# Design review: a minibinder against a Halapricum BsuPI domain protein

The target is an intracellular proteinase inhibitor BsuPI domain-containing protein from Halapricum, and the sequence here may be one domain of it.

Target: MATRRSRDMTLDCTLSVEQADGELSITLTATNTGSEPVELTFSDGQTIEAVAEHGSQEIWRYSEGRMFTQALRTERLAPDERLVESVTWSQPPAGGYDVRAWLCANGVDCGATAAVSP

Starting binder, 83 residues: MKLRINIKGIRAPGFLLDEELLELMAENVEEELPDAEEITRIEAIDYPGSPYVDFNVYVVDEDGEEHPLVWRRRKENIKRRKQ

Folding the sequences together gives this model.
């Protein structure tokens, strides 16, 4: 099953989810598959966002209850370099969910979805 | 060092920022900025139709530098008050 690809054409995002000790660890990996450096600009300290949906209803969001600095930052990815960021969903209710995660980089559409059953 | 909150800097029409919520906010500020000394301003940003409210939280640290933070909360978890 193919993950969603970035429309930025040189950036590929994949998602992995690991379950341990009553937590889900959600990892987004962004890879520069092009031949030129990619600059990613973020408006605050949030690098990725993640949500969990049951049916069409969002039941969890990573940024909810969290605090981020509102400072511009830039991350540079050389060719083949990866940005790896993980977030945790603590004590997810038992059930089936679709987890979606994406880079919070300005002007970038790079993310992926995974089905999970905590 | 105790984190202080400037009560005169609260701008949250429609929301009641009670002591419990402010303590939780302060705990999250200290986690993000361990050197925080004072929350000088809190602004609620109410998005129509969204289940979330964002709090812009302005914090001064031990060096006197101001750090703007954002704290997203579900509206259902925030007490409301009549204006």
């Amino acid at each position: 099953m193919a993950t969603r690809r970035s429309r930025d054409m040189t950036l590929d995002c994949t998602l992995s989810v690991e379950q341990a000790d009553g937590e889900l660890s959600i990892t987004l990996t962004a890879t520069n598959t092009g031949s030129e450096p990619v600059e990613l600009t973020f408006s605050d300290g949030q690098t990725i966002e993640a949500v969990a949906e049951h049916g069409s209803q969002e039941i969890w969001r990573y940024s909810e209850g969290r605090m981020f600095t509102q400072a511009l930052r830039t991350e540079r990815l050389a060719p083949d370099e990866r940005l790896v960021e993980s977030v945790t969903w603590s004590q997810p209710p038992a059930g089936g969910y679709d987890v979606r995660a994406w880079l919070c980089a300005n002007g970038v559409d790079c993310g992926a979805t995974a089905a999970v059953s905590p | 060092m105790k984190l202080r909150i400037n009560i005169k800097g609260i701008r949250a029409p429609g929301f009641l920022l009670d002591e419990e919520l402010l303590e939780l906010m302060a705990e999250n500020v200290e986690e993000e900025l361990p050197d925080a000394e004072e929350i000088t301003r809190i602004e609620a940003i109410d998005y129509p139709g969204s289940p979330y409210v964002d709090f812009n939280v302005y914090v001064v640290d031990e060096d006197g530098e101001e750090h703007p933070l954002v704290w997203r909360r579900r509206k259902e978890n925030i007490k409301r008050r009549k204006q």

The site centres on target strand G65 to T69, with E64 and Q70 on either side and E58 and R61 nearby. The binder's third strand pairs with this stretch through backbone hydrogen bonds, while its first helix and second strand add side-chain contacts.

All structures and effects on binding described here come from computation, not experiment. Each candidate mutates the working design, the best binder so far, and is compared with it.

## Around the paired strand

R73V+N77L changes two binder residues at the rim: R73 grazes target E64 and G65, and loop residue N77 grazes E64. Predicted binding is about the same. Neither new side chain holds a contact, which suggests that these hydrophobic groups find nothing to rest against.

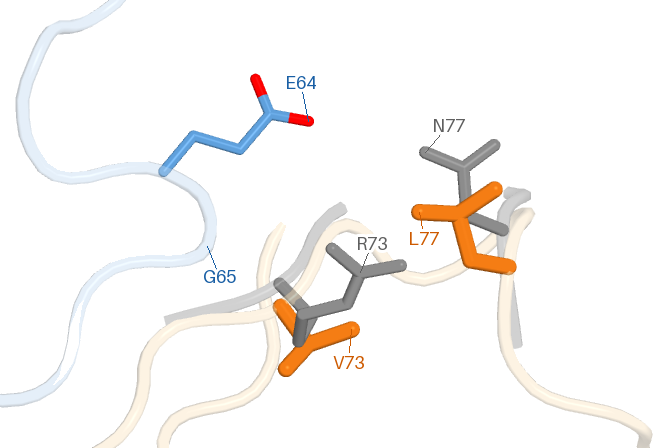
R73V+N77L near target E64 and G65, with old side chains gray, new ones orange and target residues blue. The close-ups each come from a single predicted structure, whose polar contacts are dashed; the description keeps to bonds found in a majority of the models.

N56D+W71F alters binder N56, which hydrogen-bonds to target Q70, and binder W71, which lies against target G65, R66 and M67 and bonds to the G65 backbone. Predicted affinity hardly moves. D56 keeps its bond, and F71 covers the same residues without one, so the ring's packing probably matters more than its hydrogen bond.

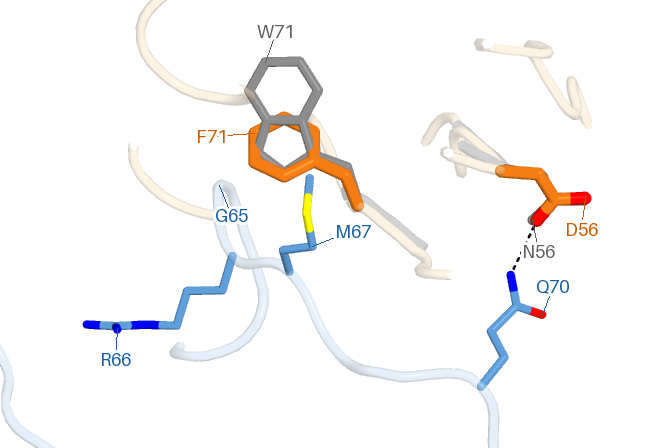
N56D+W71F with target G65, R66, M67 and Q70.

## The first helix and the middle of the strand

In E32D+V70T, the binder's helix residue E32 starts against target T69, while its V70 touches target F68 and Q70 and pairs with the F68 backbone. Predicted binding is weaker. D32 now touches target M67, and T70 keeps the backbone pairing but trades its packing for a hydrogen bond to Q70. This candidate alone cannot assign the loss to either mutation.

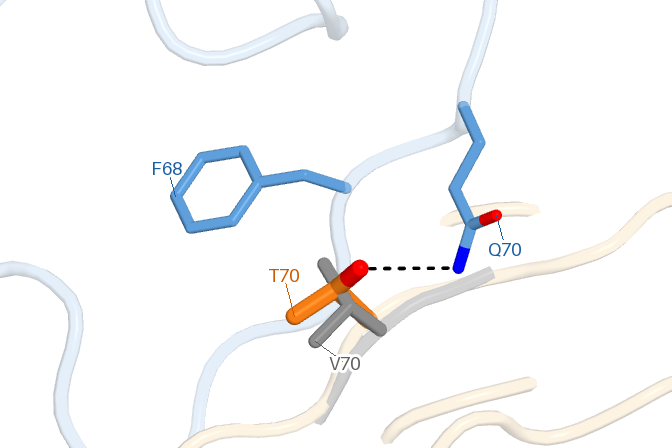
V70T, from E32D+V70T, with target F68 and Q70.

M25N+E32A changes the binder helix where M25 brushes target M67 and E32 meets target T69. Predicted affinity is essentially unchanged. Neither new residue keeps a contact, and the pose shifts: binder N28 and V29 leave M67, while binder E37 reaches target R66 and M67. The new contacts may offset the lost ones.

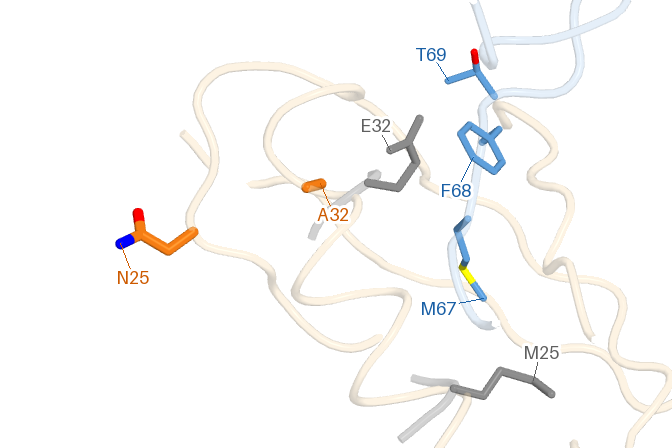
M25N+E32A near target M67, F68 and T69.

V70T alone replaces the binder valine lying against target F68 and Q70. It leaves predicted binding about level. Threonine again exchanges packing for a bond to Q70, apparently an even trade. The loss with E32D+V70T therefore seems to come from aspartate at 32 or from the combination.

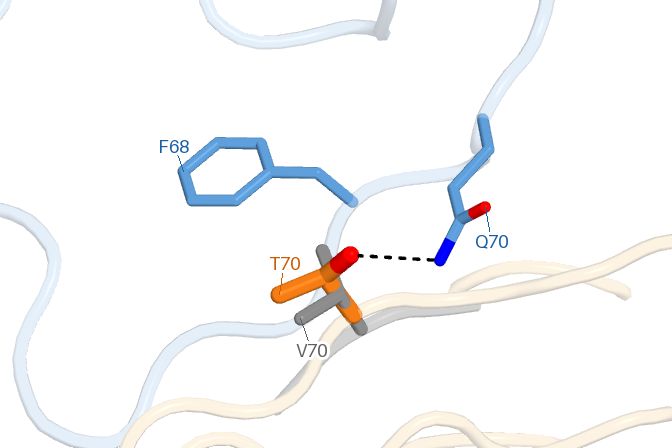
V70T beside target F68 and Q70.

## Side chains along the strand pairing

W71Y+R72K replaces the binder tryptophan covering target G65 to M67 and the adjacent arginine, which pairs with the G65 backbone and sits near the like charge of target R61. Predicted binding is stronger, and this becomes the working design. Y71 keeps the ring packing. K72 forms a salt bridge with target D44, hydrogen-bonds to Q46, leans on F68 and pairs with the backbones of both G65 and R66. Binder V57 also gains contact with target M67, and binder N77 with target E64. The lysine's new partners are a plausible explanation, though neither mutation is tested alone.

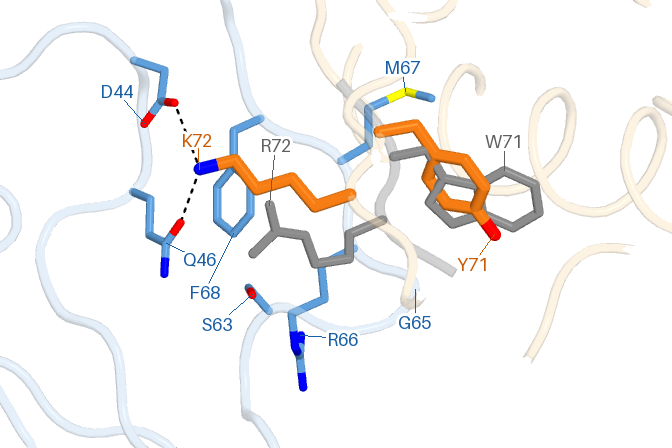
W71Y+R72K among target D44, Q46, S63 and G65 to F68.

N56A+V70F removes the binder amide that bonds to target Q70 and enlarges V70, which now nestles against target D44, F68 and Q70. Predicted affinity is far lower. No reliable pose emerges, so new contacts cannot be read. Crowding by the ring, loss of the hydrogen bond, or both could be responsible.

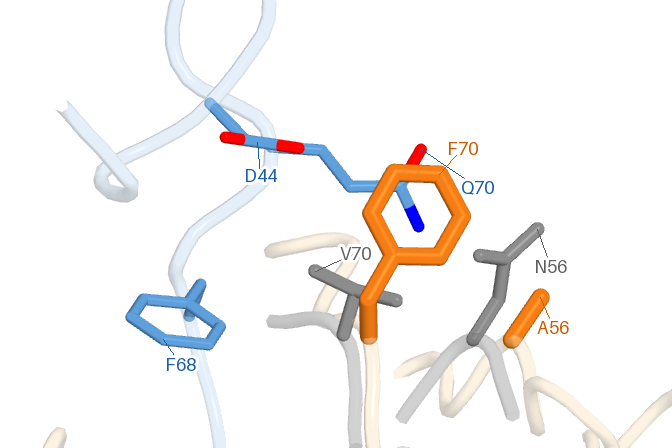
N56A+V70F with target D44, F68 and Q70.

## The binder's second strand

V57H changes a binder valine that touches target M67. The result is much weaker predicted binding. Histidine still reaches M67, and a salt bridge between binder R73 and target E64 disappears, but these contacts do not readily explain so large a loss. A bulkier, more polar ring may fit poorly among the hydrophobic side chains around M67.

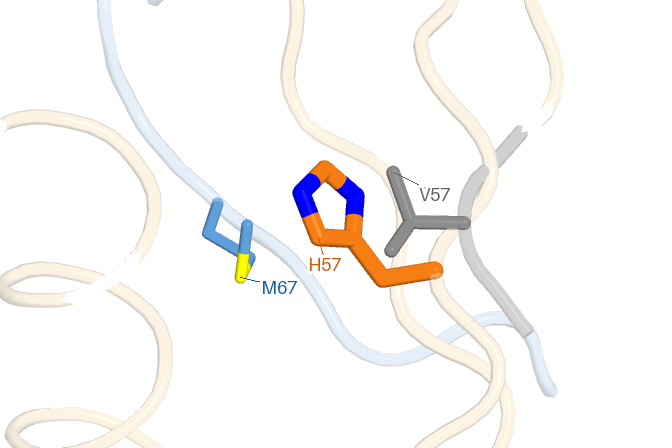
V57H beside target M67.

Y52L replaces a binder tyrosine that hydrogen-bonds to target E58 and R61 and rests against R61. Predicted affinity is higher, and the mutation joins the working design. Leucine gives up both bonds and lies against target R61 and E64. Exposed hydrogen bonds compete with water, so contact with the carbon stems of these charged residues may be worth more.

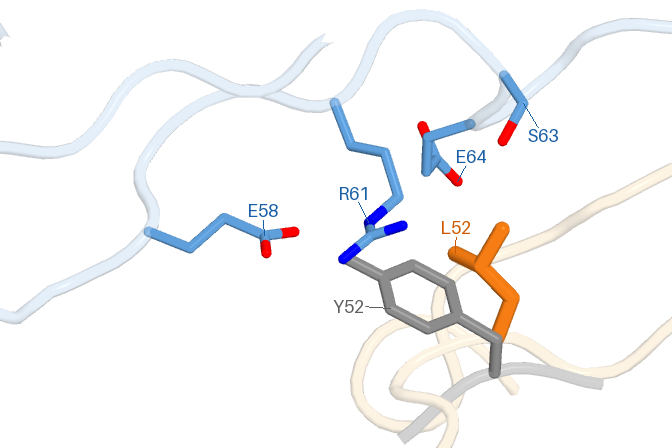
Y52L with target E58, R61, S63 and E64.

## The charged patch and the third strand

K72E reverses the charge of the binder lysine that engages target D44 and Q46 and touches S63 and F68. Predicted binding is far weaker, with no dependable pose. Placing a carboxylate beside D44 probably turns attraction into repulsion, which supports a central role for the lysine.

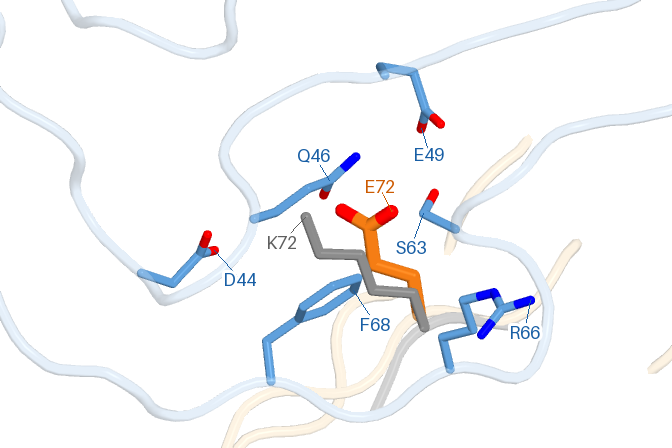
K72E laid onto the earlier design's pose, with target D44, Q46, E49, S63, R66 and F68.

L52F+R74P changes binder L52, against target R61 and E64, and binder R74, which forms a salt bridge with target E58 and contacts E64 through packing and a backbone hydrogen bond. This pair gives much lower predicted affinity, and the binder cannot be placed with confidence. Proline removes a charge and a backbone NH and may distort the strand, but the phenylalanine could also contribute.

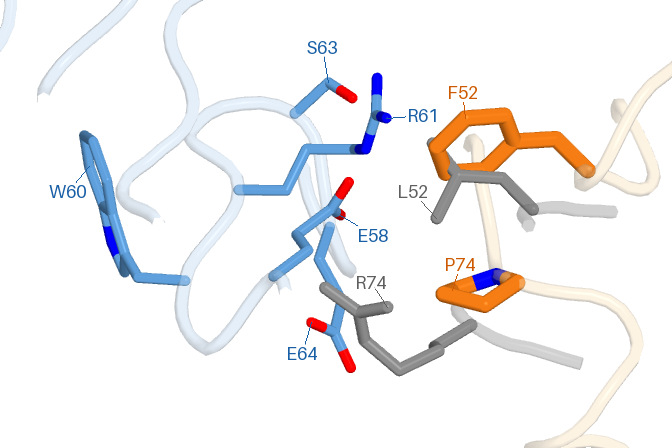
L52F+R74P near target E58, W60, R61, S63 and E64.

L69E+R74S changes that same arginine along with binder L69, which lies on target M67 and T69 and makes a backbone hydrogen bond to Q70. Predicted binding comes out weaker. E69 retains only the M67 contact, while S74 bonds to target E64 but has no bridge to E58. Both a charge in a hydrophobic spot and the missing salt bridge are plausible costs.

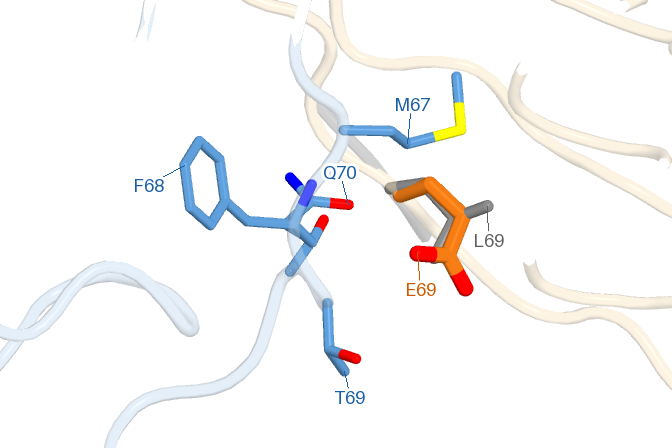
L69E with target M67, F68, T69 and Q70.

R73D reverses the charge of a binder arginine that now forms a salt bridge with target E64. Predicted affinity is higher, and D73 is carried into the working design. The aspartate sits near the like charge of E64, which also loses its contact with binder L52 and its backbone bond from binder R74. Elsewhere, binder M25 settles onto target M67. These contacts do not explain the gain well.

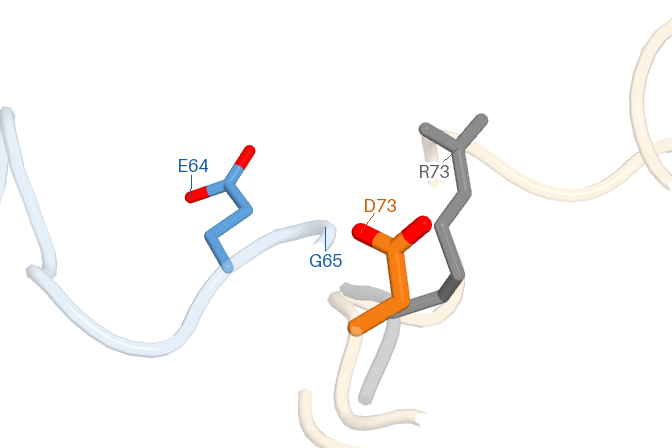
R73D beside target E64 and G65.

## The hydrophobic patch and a binder loop

P68A+L69M alters binder P68, which touches target Q70 and pairs with its backbone, and binder L69, which spans target M67, F68 and T69. The pair has weaker predicted binding. A68 preserves the proline's contacts, whereas M69 reaches only M67 and loses its backbone bond to Q70. Leucine's branched shape may fit better, although losing proline's rigidity could matter too.

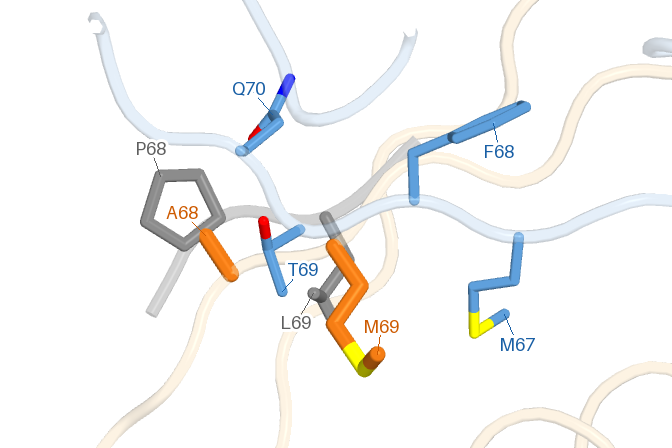
P68A+L69M with target M67, F68, T69 and Q70.

Y71F removes the hydroxyl from the binder ring over target G65, R66 and M67. There is no appreciable change in predicted affinity, and the working design keeps tyrosine. Phenylalanine covers the same residues, suggesting that the aromatic surface does the work.

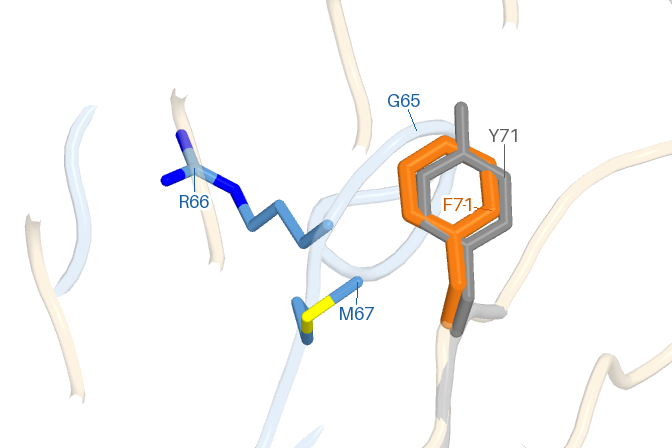
Y71F against target G65, R66 and M67.

R11K changes a binder loop residue that has no lasting contact with the target. Predicted binding stays about the same. Lysine makes no steady contact either, as seems natural for a conservative swap away from the interface.

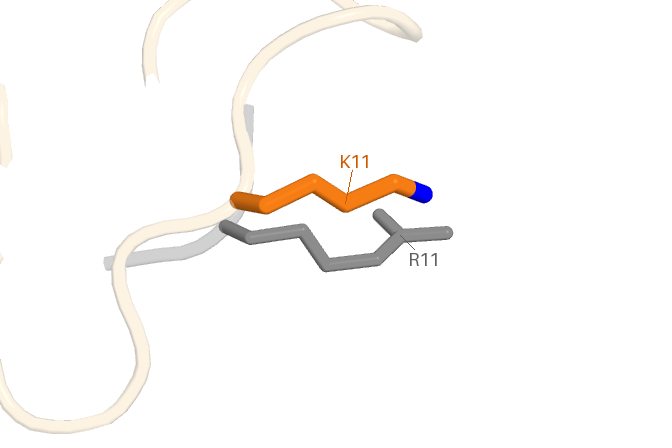
R11K, with no target residue close enough to be drawn.

## The whole interface

The best design carries Y52L+W71Y+R72K+R73D. Its predicted binding is far stronger than that of the starting binder, and its interface is modelled with confidence.

Best design: MKLRINIKGIRAPGFLLDEELLELMAENVEEELPDAEEITRIEAIDYPGSPLVDFNVYVVDEDGEEHPLVYKDRKENIKRRKQ

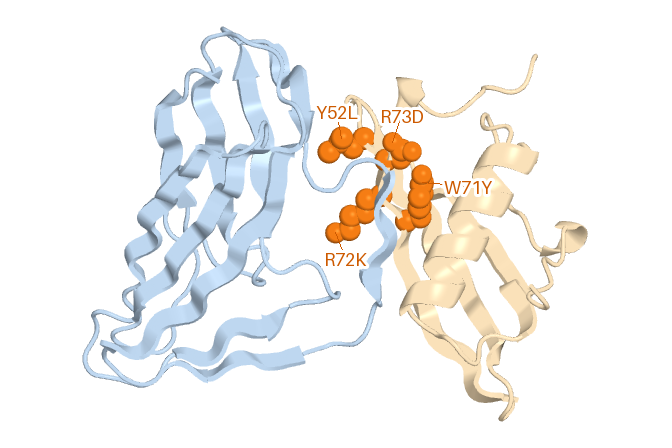
The final complex, with the target pale blue, the binder pale orange and the side chains of Y52L+W71Y+R72K+R73D as orange spheres.

The predictions favor a binder strand that pairs with target G65 to Q70 through binder positions 68, 70 and 72, with binder M25, N28, V29, V57, L69 and Y71 gathered around target M67. On the binder, they favor lysine at 72 for target D44 and Q46, leucine at 52 against target R61, and an aromatic ring at 71, where the hydroxyl is optional. Position 70 accepts valine or threonine, and aspartate outperforms arginine at 73 for unclear reasons.

The predictions argue against glutamate at binder position 72 and histidine at 57. They also favor keeping the binder's P68, L69 and R74, and avoiding E32D and N56A+V70F, though that evidence comes only from paired mutations.